User: What is the target?

Reply: It is restriction endonuclease subunit S from Pleurocapsales, possibly just one domain of it.

User: Here are the sequences, with a 94-residue minibinder as the start.

Target: MGIPSEIQYIIERLNIELDYIQEQTQHGLGILKPLLNRFPNNNLLVQFYGYLNNSLFVVDVYKRRIQIIIELLQQENLSSEEIQATGEELSNLQGKTIESKIGLENIIQRLEALL

Starting binder: SSSSEEDEEEDAAKVAAILRRGERKFRAGEASAEELHDELFAELKEALPSAKKLIDAAGKAGKKSMEGGDVGVEDDEDFFEYLIENIKQLNKNL

Modelled complex:
Amino acid sequence: MGIPSEIQYIIERLNIELDYIQEQTQHGLGILKPLLNRFPNNNLLVQFYGYLNNSLFVVDVYKRRIQIIIELLQQENLSSEEIQATGEELSNLQGKTIESKIGLENIIQRLEALL
Amino acid sequence: SSSSEEDEEEDAAKVAAILRRGERKFRAGEASAEELHDELFAELKEALPSAKKLIDAAGKAGKKSMEGGDVGVEDDEDFFEYLIENIKQLNKNL
């Protein structure tokens, strides 16, 4: 066992952010579904649905990739290059997660303004 | 209402059948995962016409994520697995 503390910290932050995205997305879907029932052909609401559905899909994929990295890092005999590659992947996931969170928060604010 | 409950059961059965056919075609090598994405979403839109716009929006957003590198598709098997996950997520959210 030897997950470097820097990588462990990134994983912890990622899981927190992914849980936040999941929770906020389900909140947004809770607002959105009644609106779509009343206005099923509104293009903006339909686009929000596509984004929110994709956010849940992306969260599930990212959580699986993090789990694969955790399992890889628990192996003995990992090279420094292999460890570096996992750090780079996690840093990339962080950037994508921040972008997704910003877009999600925008959609949530717009949905809440319709209440 | 009670009609909403019956519609959900019928819709779930239709989605499950579409997924089974897609998996069979993929495992038999009859279509690439990208071809199946377009085929399965076309089948979903025909099977669930009241949700056609939502299905189209989910398909476009998911394909963009898979092609744009957001979910890190490495090969055809990954694309297929993510396609199936996207459809299952869509089914939960309809």

Where is the site?

Reply: It is a mostly helical face of the target, running from Val46 through Tyr49, Asn53, Asn54 and Phe57 to Arg65, with Lys33 and Lys96 nearby. The binder meets it with helices 3 and 4 and the loop between them. All structures and outcomes here are computed predictions, with no measurement behind them.

User: Would A58V+Y82I tighten or loosen the grip on the target?

Reply: Loosen it greatly, the predictions say. In binder helix 3, Val58 presses on target Tyr49 and Asn53, which alanine only grazed. In helix 4, Ile82 keeps the tyrosine's contacts with target Phe57 and Val61 and adds Arg64. However, binder Asn93 loses a backbone hydrogen bond to target Lys33, and binder Asp70 nears the like-charged target Glu99. Neither edit can be blamed alone.

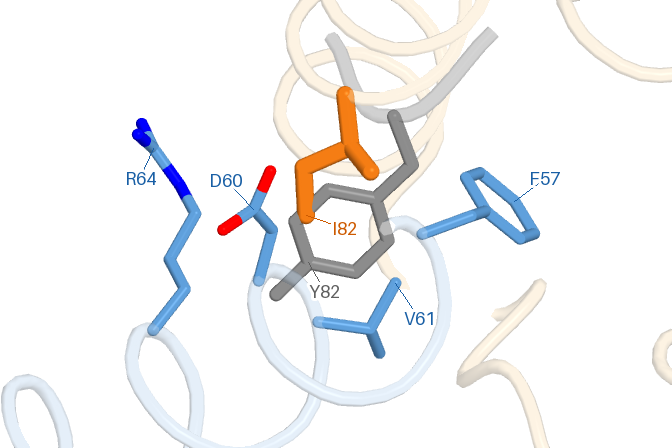
Y82I near target Phe57, Val61 and Arg64, with the old binder laid onto the new pose, the old side chain gray, the new one orange and target residues blue. In every panel, a dashed line is a polar contact in that particular model; a bond that most other predictions lack is treated as absent in the text.

User: What is the impact of K53L+L54F on binding strength?

Reply: Predicted strength decreases. In binder helix 3, Leu53 retains the contact with target Val46 and adds Asn41. Phe54 still meets target Leu36 and Tyr49 but loses Val46. A flat ring may fit this hydrophobic patch less well than leucine, though the edits are not separated.

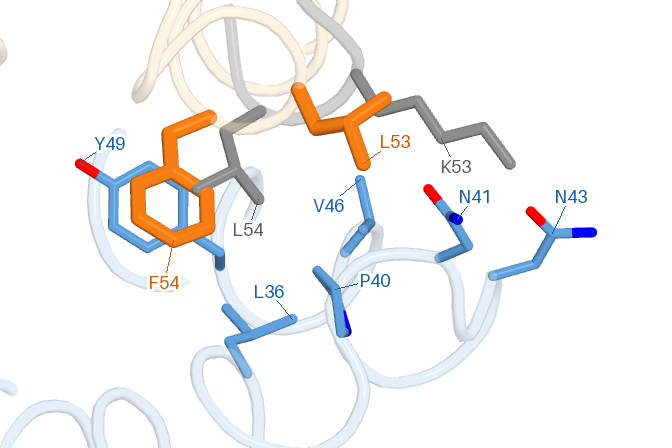
K53L+L54F beside target Leu36, Asn41, Val46 and Tyr49.

User: Is A57Y bad news for binding?

Reply: Yes, modelled binding suffers badly. Ala57 in binder helix 3 rests on target Val46, and tyrosine reaches Gln47 as well. The added contact doesn't explain the drop; perhaps the ring is too bulky where the helices approach closely.

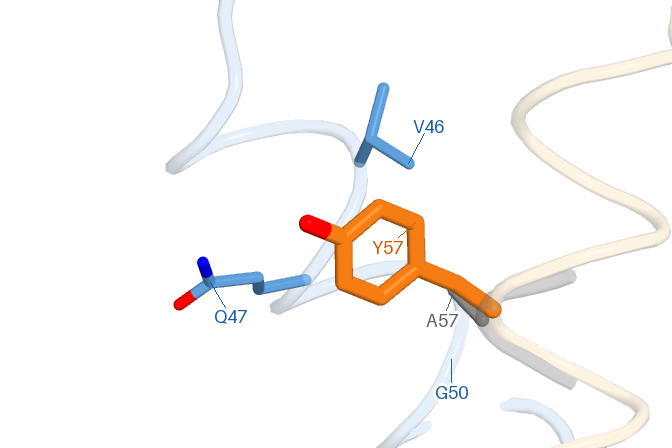
A57Y with target Val46, Gln47 and Gly50.

User: Does A58T make a worse binder than the working design?

Reply: Yes, it is predicted to bind worse. Binder Ala58 skims target Tyr49, Gly50 and Asn53, while threonine settles against Asn53. Like the earlier valine, it branches near the backbone, which may be awkward in this space.

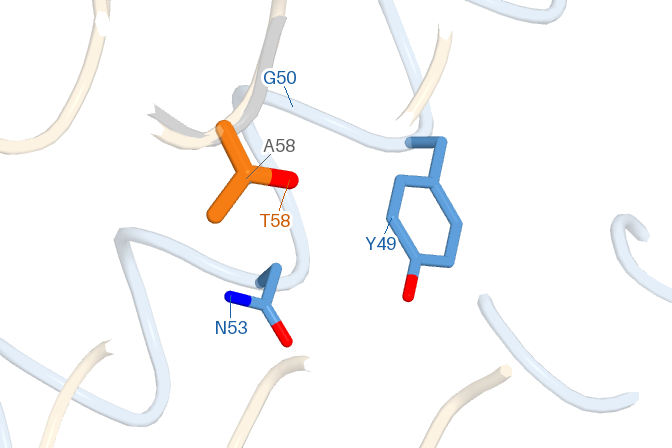
A58T facing target Tyr49, Gly50 and Asn53.

User: How does G72E change binding?

Reply: It boosts predicted binding. Gly72 in the binder's loop hardly reaches target Arg65, whereas glutamate forms a hydrogen bond with target Asn92 and a salt bridge with Lys96. An acid plausibly suits this positively charged edge. G72E enters the working design.

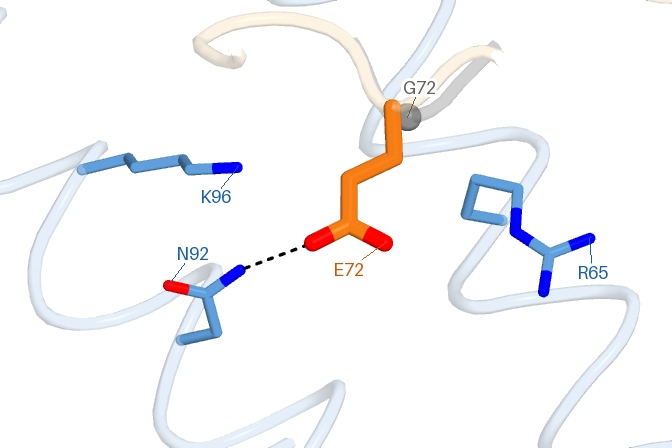
G72E among target Arg65, Asn92 and Lys96.

User: Would E81D+L94Y tighten or loosen the grip?

Reply: It is expected to loosen sharply. In the working design, Glu81 of helix 4 only brushes target Arg64, and the terminal Leu94 brushes target Lys33 and Tyr49. The shorter acid and larger ring together yield no reliable pose, and such light contacts don't explain why.

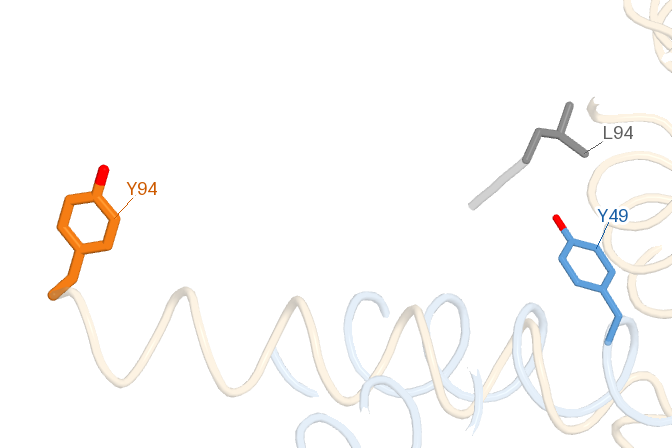
L94Y near target Tyr49, with the variant laid onto the earlier pose.

User: What does D70L do to binding strength?

Reply: Predicted strength is about unchanged. This binder loop position keeps its backbone hydrogen bond to target Tyr62, and leucine adds contact with target Lys96. A backbone bond needs no particular side chain, which may explain the tolerance. The working design keeps Asp70.

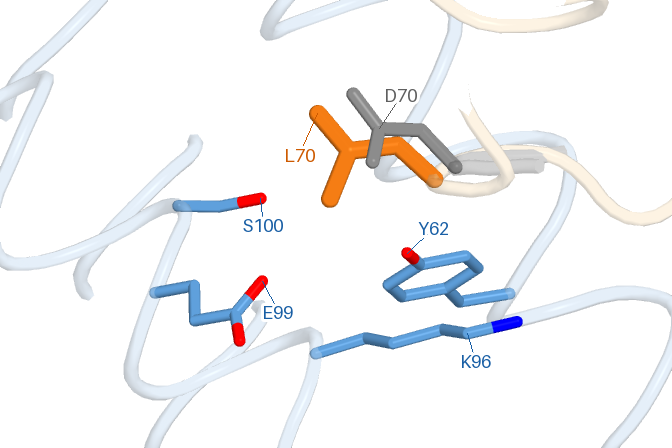
D70L with target Tyr62, Lys96 and Glu99.

User: Is V71A+L94F bad news?

Reply: Yes, computed binding falls steeply, and the binder cannot be placed with confidence. Its loop residue Val71 covers target Phe57 and Val61, and alanine would offer less hydrophobic surface. But the binder's end, near target Lys33 and Tyr49, again gains a ring, so either edit could be responsible.

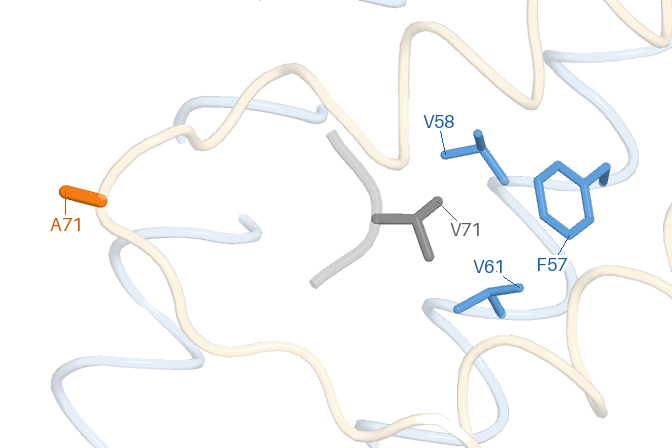
V71A near target Phe57, Val58 and Val61, with the variant laid onto the earlier pose.

User: Is the binder worse after E85V+N93V?

Reply: Yes, far worse in the predictions. In binder helix 4, Val85 touches target Phe57 and Asp60, shedding glutamate's repulsion from Asp60 but also its salt bridge to Arg64. Binder Val93 loses asparagine's hydrogen bond to target Asn53 and its contact with Leu29. Binder Leu90 also loses a backbone bond to Asn53. These losses may outweigh a new salt bridge between binder Glu72 and target Arg65.

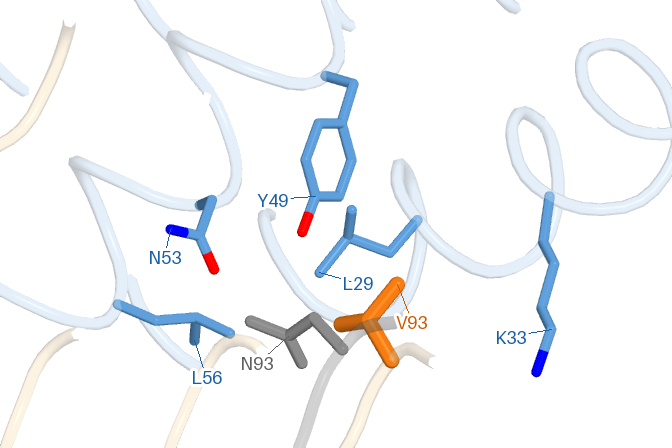
N93V beside target Leu29, Lys33, Tyr49 and Asn53.

User: Briefly, how does Q89N+L94Y change binding?

Reply: It severely erodes predicted binding, leaving no dependable pose. Gln89 in binder helix 4 lies on target Leu56 and Phe57, which the shorter asparagine may struggle to reach. Every design so far with a ring at binder position 94 has lost its pose, though each carried another edit.

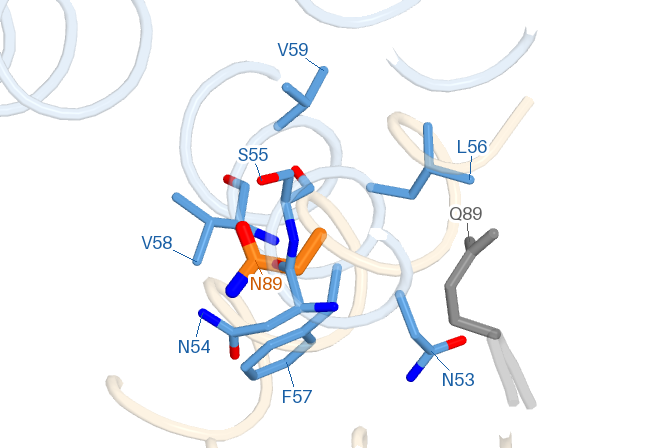
Q89N near target Leu56 and Phe57, with the variant laid onto the earlier pose.

User: Would A58M+A61I tighten or loosen the grip?

Reply: Loosen it greatly, by prediction, with no trustworthy pose. Both binder alanines face target Gly50 from helix 3, with Ala58 also near Tyr49 and Asn53, and Ala61 against Asn54. Methionine extends the poor showing of larger residues at position 58, but isoleucine's share is unknown.

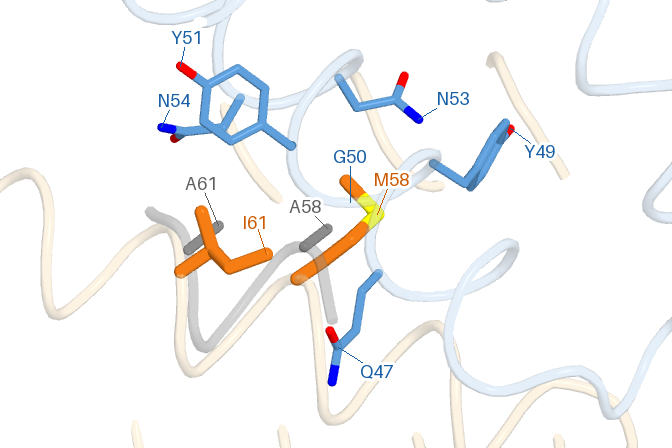
A58M+A61I with target Tyr49, Gly50, Asn53 and Asn54.

User: What is the impact of E85Q+K92V?

Reply: Modelled binding strength decreases sharply, and the pose becomes uncertain. Glutamine removes the charge of binder Glu85, which attracts target Arg64 but repels Asp60. Binder Lys92 scarcely meets target Lys33, and valine is less suited to a helix. The contacts don't settle which edit matters.

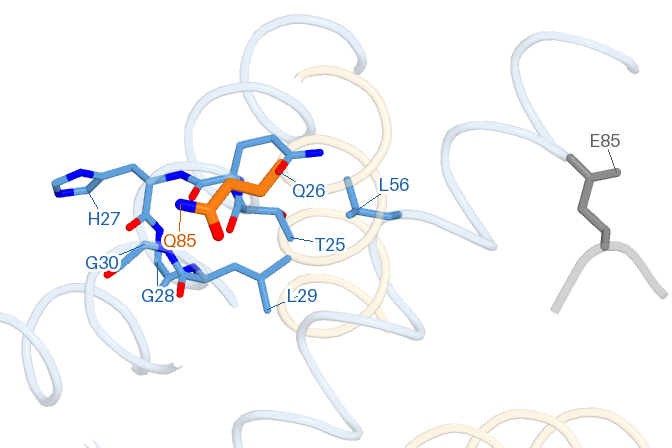
E85Q with target Gln26, Leu29 and Leu56, the variant laid onto the earlier pose.

User: Is A61L+L90N bad news for binding?

Reply: Yes, predicted binding suffers heavily, and no convincing pose emerges. Binder Leu90 in helix 4 leans on target Tyr49 and makes a backbone hydrogen bond with Asn53. Polar asparagine may be a poor partner for that tyrosine ring. The leucine replacing binder Ala61, opposite target Gly50 and Asn54, could also contribute.

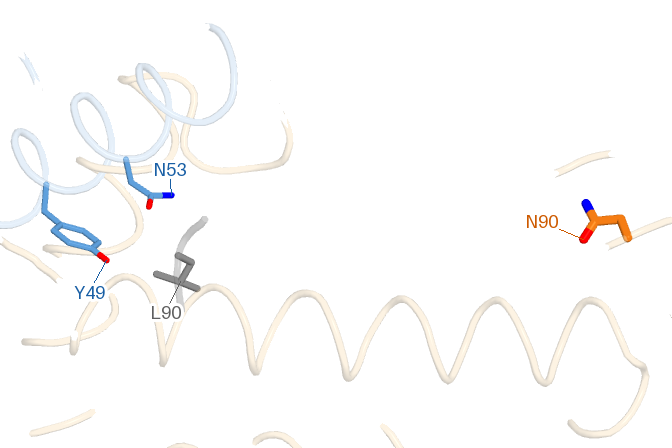
L90N near target Tyr49 and Asn53, with the variant laid onto the earlier pose.

User: Does E85I make a worse binder than the working design?

Reply: No, it is predicted to bind far better. Binder Ile85 packs against target Phe57, Asp60 and Val61. The salt bridge to target Arg64 goes, but so does the repulsion from Asp60. Elsewhere, binder Leu90 gains packing on target Asn53, and binder Glu72 loses its bond to target Asn92. Hydrophobic cover appears worth more here than charge. The earlier valine missed Val61 and came with N93V, so it doesn't contradict this. E85I is carried forward.

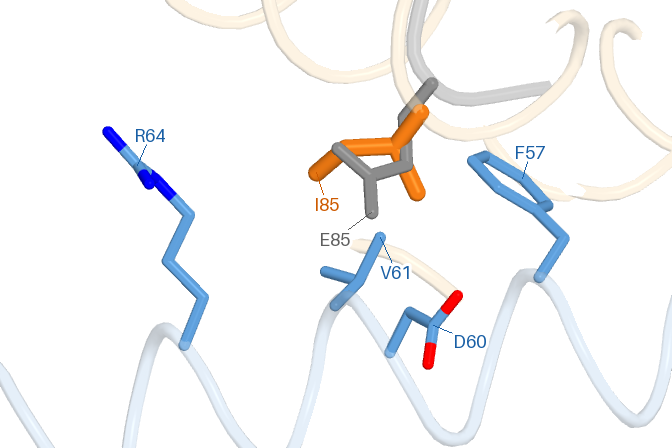
E85I against target Phe57, Asp60, Val61 and Arg64.

User: How does N93I change binding?

Reply: It strongly erodes computed binding, and the pose is no longer reliable. Binder Asn93 touches target Tyr49, donates or accepts a hydrogen bond with Asn53, and has a backbone bond to Lys33. Like valine, isoleucine has no polar side chain to offer Asn53, which suggests that bond matters.

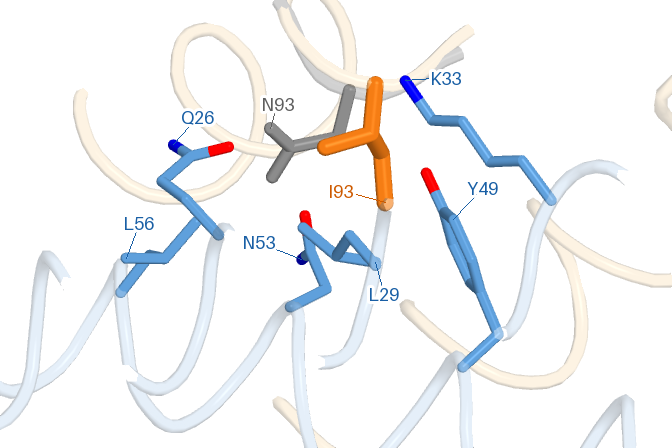
N93I near target Lys33, Tyr49 and Asn53, with the variant laid onto the earlier pose.

User: With Ile85 in place, would A57Y tighten or loosen the grip?

Reply: It is again predicted to loosen it greatly. Tyrosine adds target Gln47 to Val46, as before. Despite some gains elsewhere, binder Ala58 and Asn86 lose contacts with target Asn53, and binder Met66 leaves target Phe57. The ring seems to shift the binder away from central contacts.

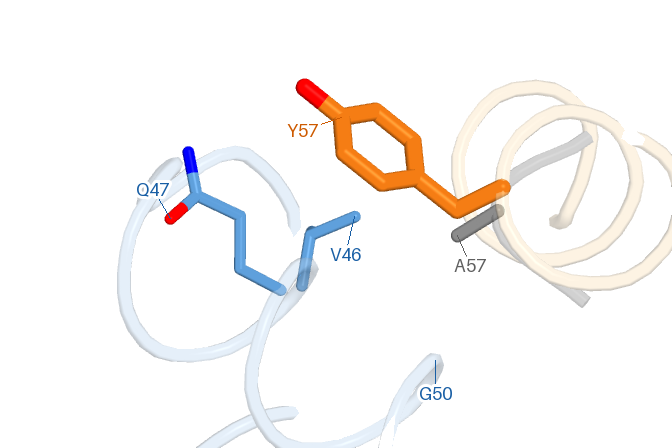
A57Y beside target Val46, Gln47 and Gly50.

User: What does D70N+N86S do to binding strength?

Reply: Expected strength decreases a great deal. Binder Asn70 trades the backbone bond to target Tyr62 for a hydrogen bond to Asn54. In helix 4, Ser86 loses asparagine's bond to target Asn53 and its packing on Phe57, while binder Asn93 leaves target Tyr49. Since position 70 tolerated leucine, the short serine is the likelier cause, though unproven.

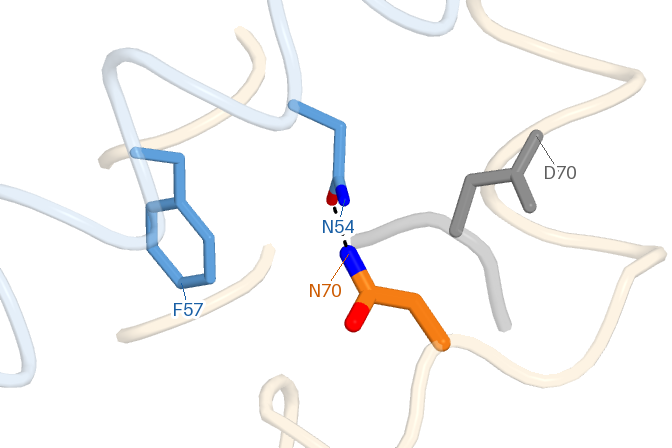
D70N with target Asn54 and Phe57, the old binder laid onto the new pose.

User: Is A61F+Q89R bad news?

Reply: No, good news: predicted binding rises. Binder Ala61 touched only target Asn54, whereas phenylalanine spreads across Gln47, Gly50, Tyr51 and Asn54. Glycine's lack of a side chain may leave room for a flat ring. Binder Arg89 stays on target Leu56 and replaces a hydrogen bond to Asp60 with a salt bridge. Binder Glu72 also regains target Asn92. The credit cannot be divided, and both edits join the working design.

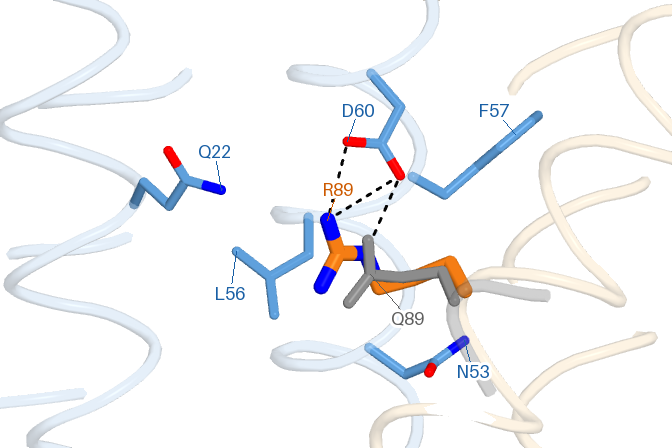
Q89R with target Leu56, Phe57 and Asp60.

User: Is the binder worse after S65P?

Reply: Yes, it is predicted to bind much worse, with no credible pose. Ser65 in binder helix 3 hydrogen-bonds to target Asn54. Proline lacks the hydroxyl and tends to disrupt helices, and either could explain the loss.

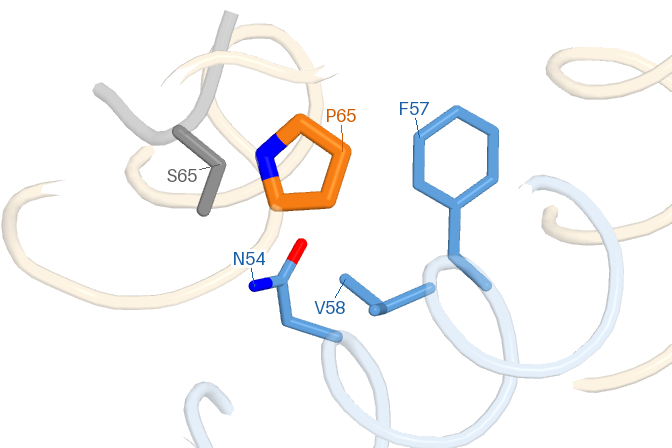
S65P near target Asn54, Phe57 and Val58.

User: Which design is best overall?

Reply: The one carrying A61F+G72E+E85I+Q89R, which has a confidently modelled interface and is predicted to bind far better than the start.

Final binder: SSSSEEDEEEDAAKVAAILRRGERKFRAGEASAEELHDELFAELKEALPSAKKLIDAAGKFGKKSMEGGDVEVEDDEDFFEYLIINIKRLNKNL

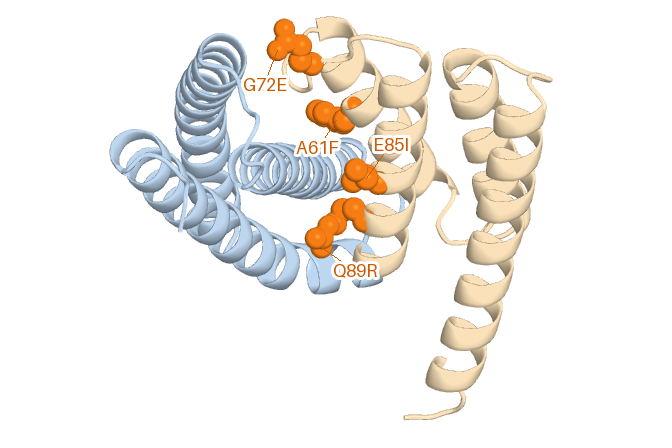
The final complex, with the target pale blue, the binder pale orange and side chains that differ from the start as orange spheres.

User: What does this target want from a binder?

Reply: The predictions favor hydrophobic cover over target Phe57 and Val61, from binder Val71, Tyr82 and especially Ile85. Binder Leu54 and Leu90 cover target Tyr49, and Phe61 lies over target Gly50 and Tyr51.

They also favor polar partners for the target's asparagines: binder Asn86 and Asn93 for Asn53, and binder Ser65 for Asn54. Complementary charges suit the edges, with binder Glu72 facing target Lys96 and binder Arg89 facing target Asp60. The support for Phe61 and Arg89 comes only as a pair.

On the binder, keep positions 57 and 58 small, and avoid proline at 65 and branched hydrophobic residues at 93. Rings at 94 are suspect, though never tried alone.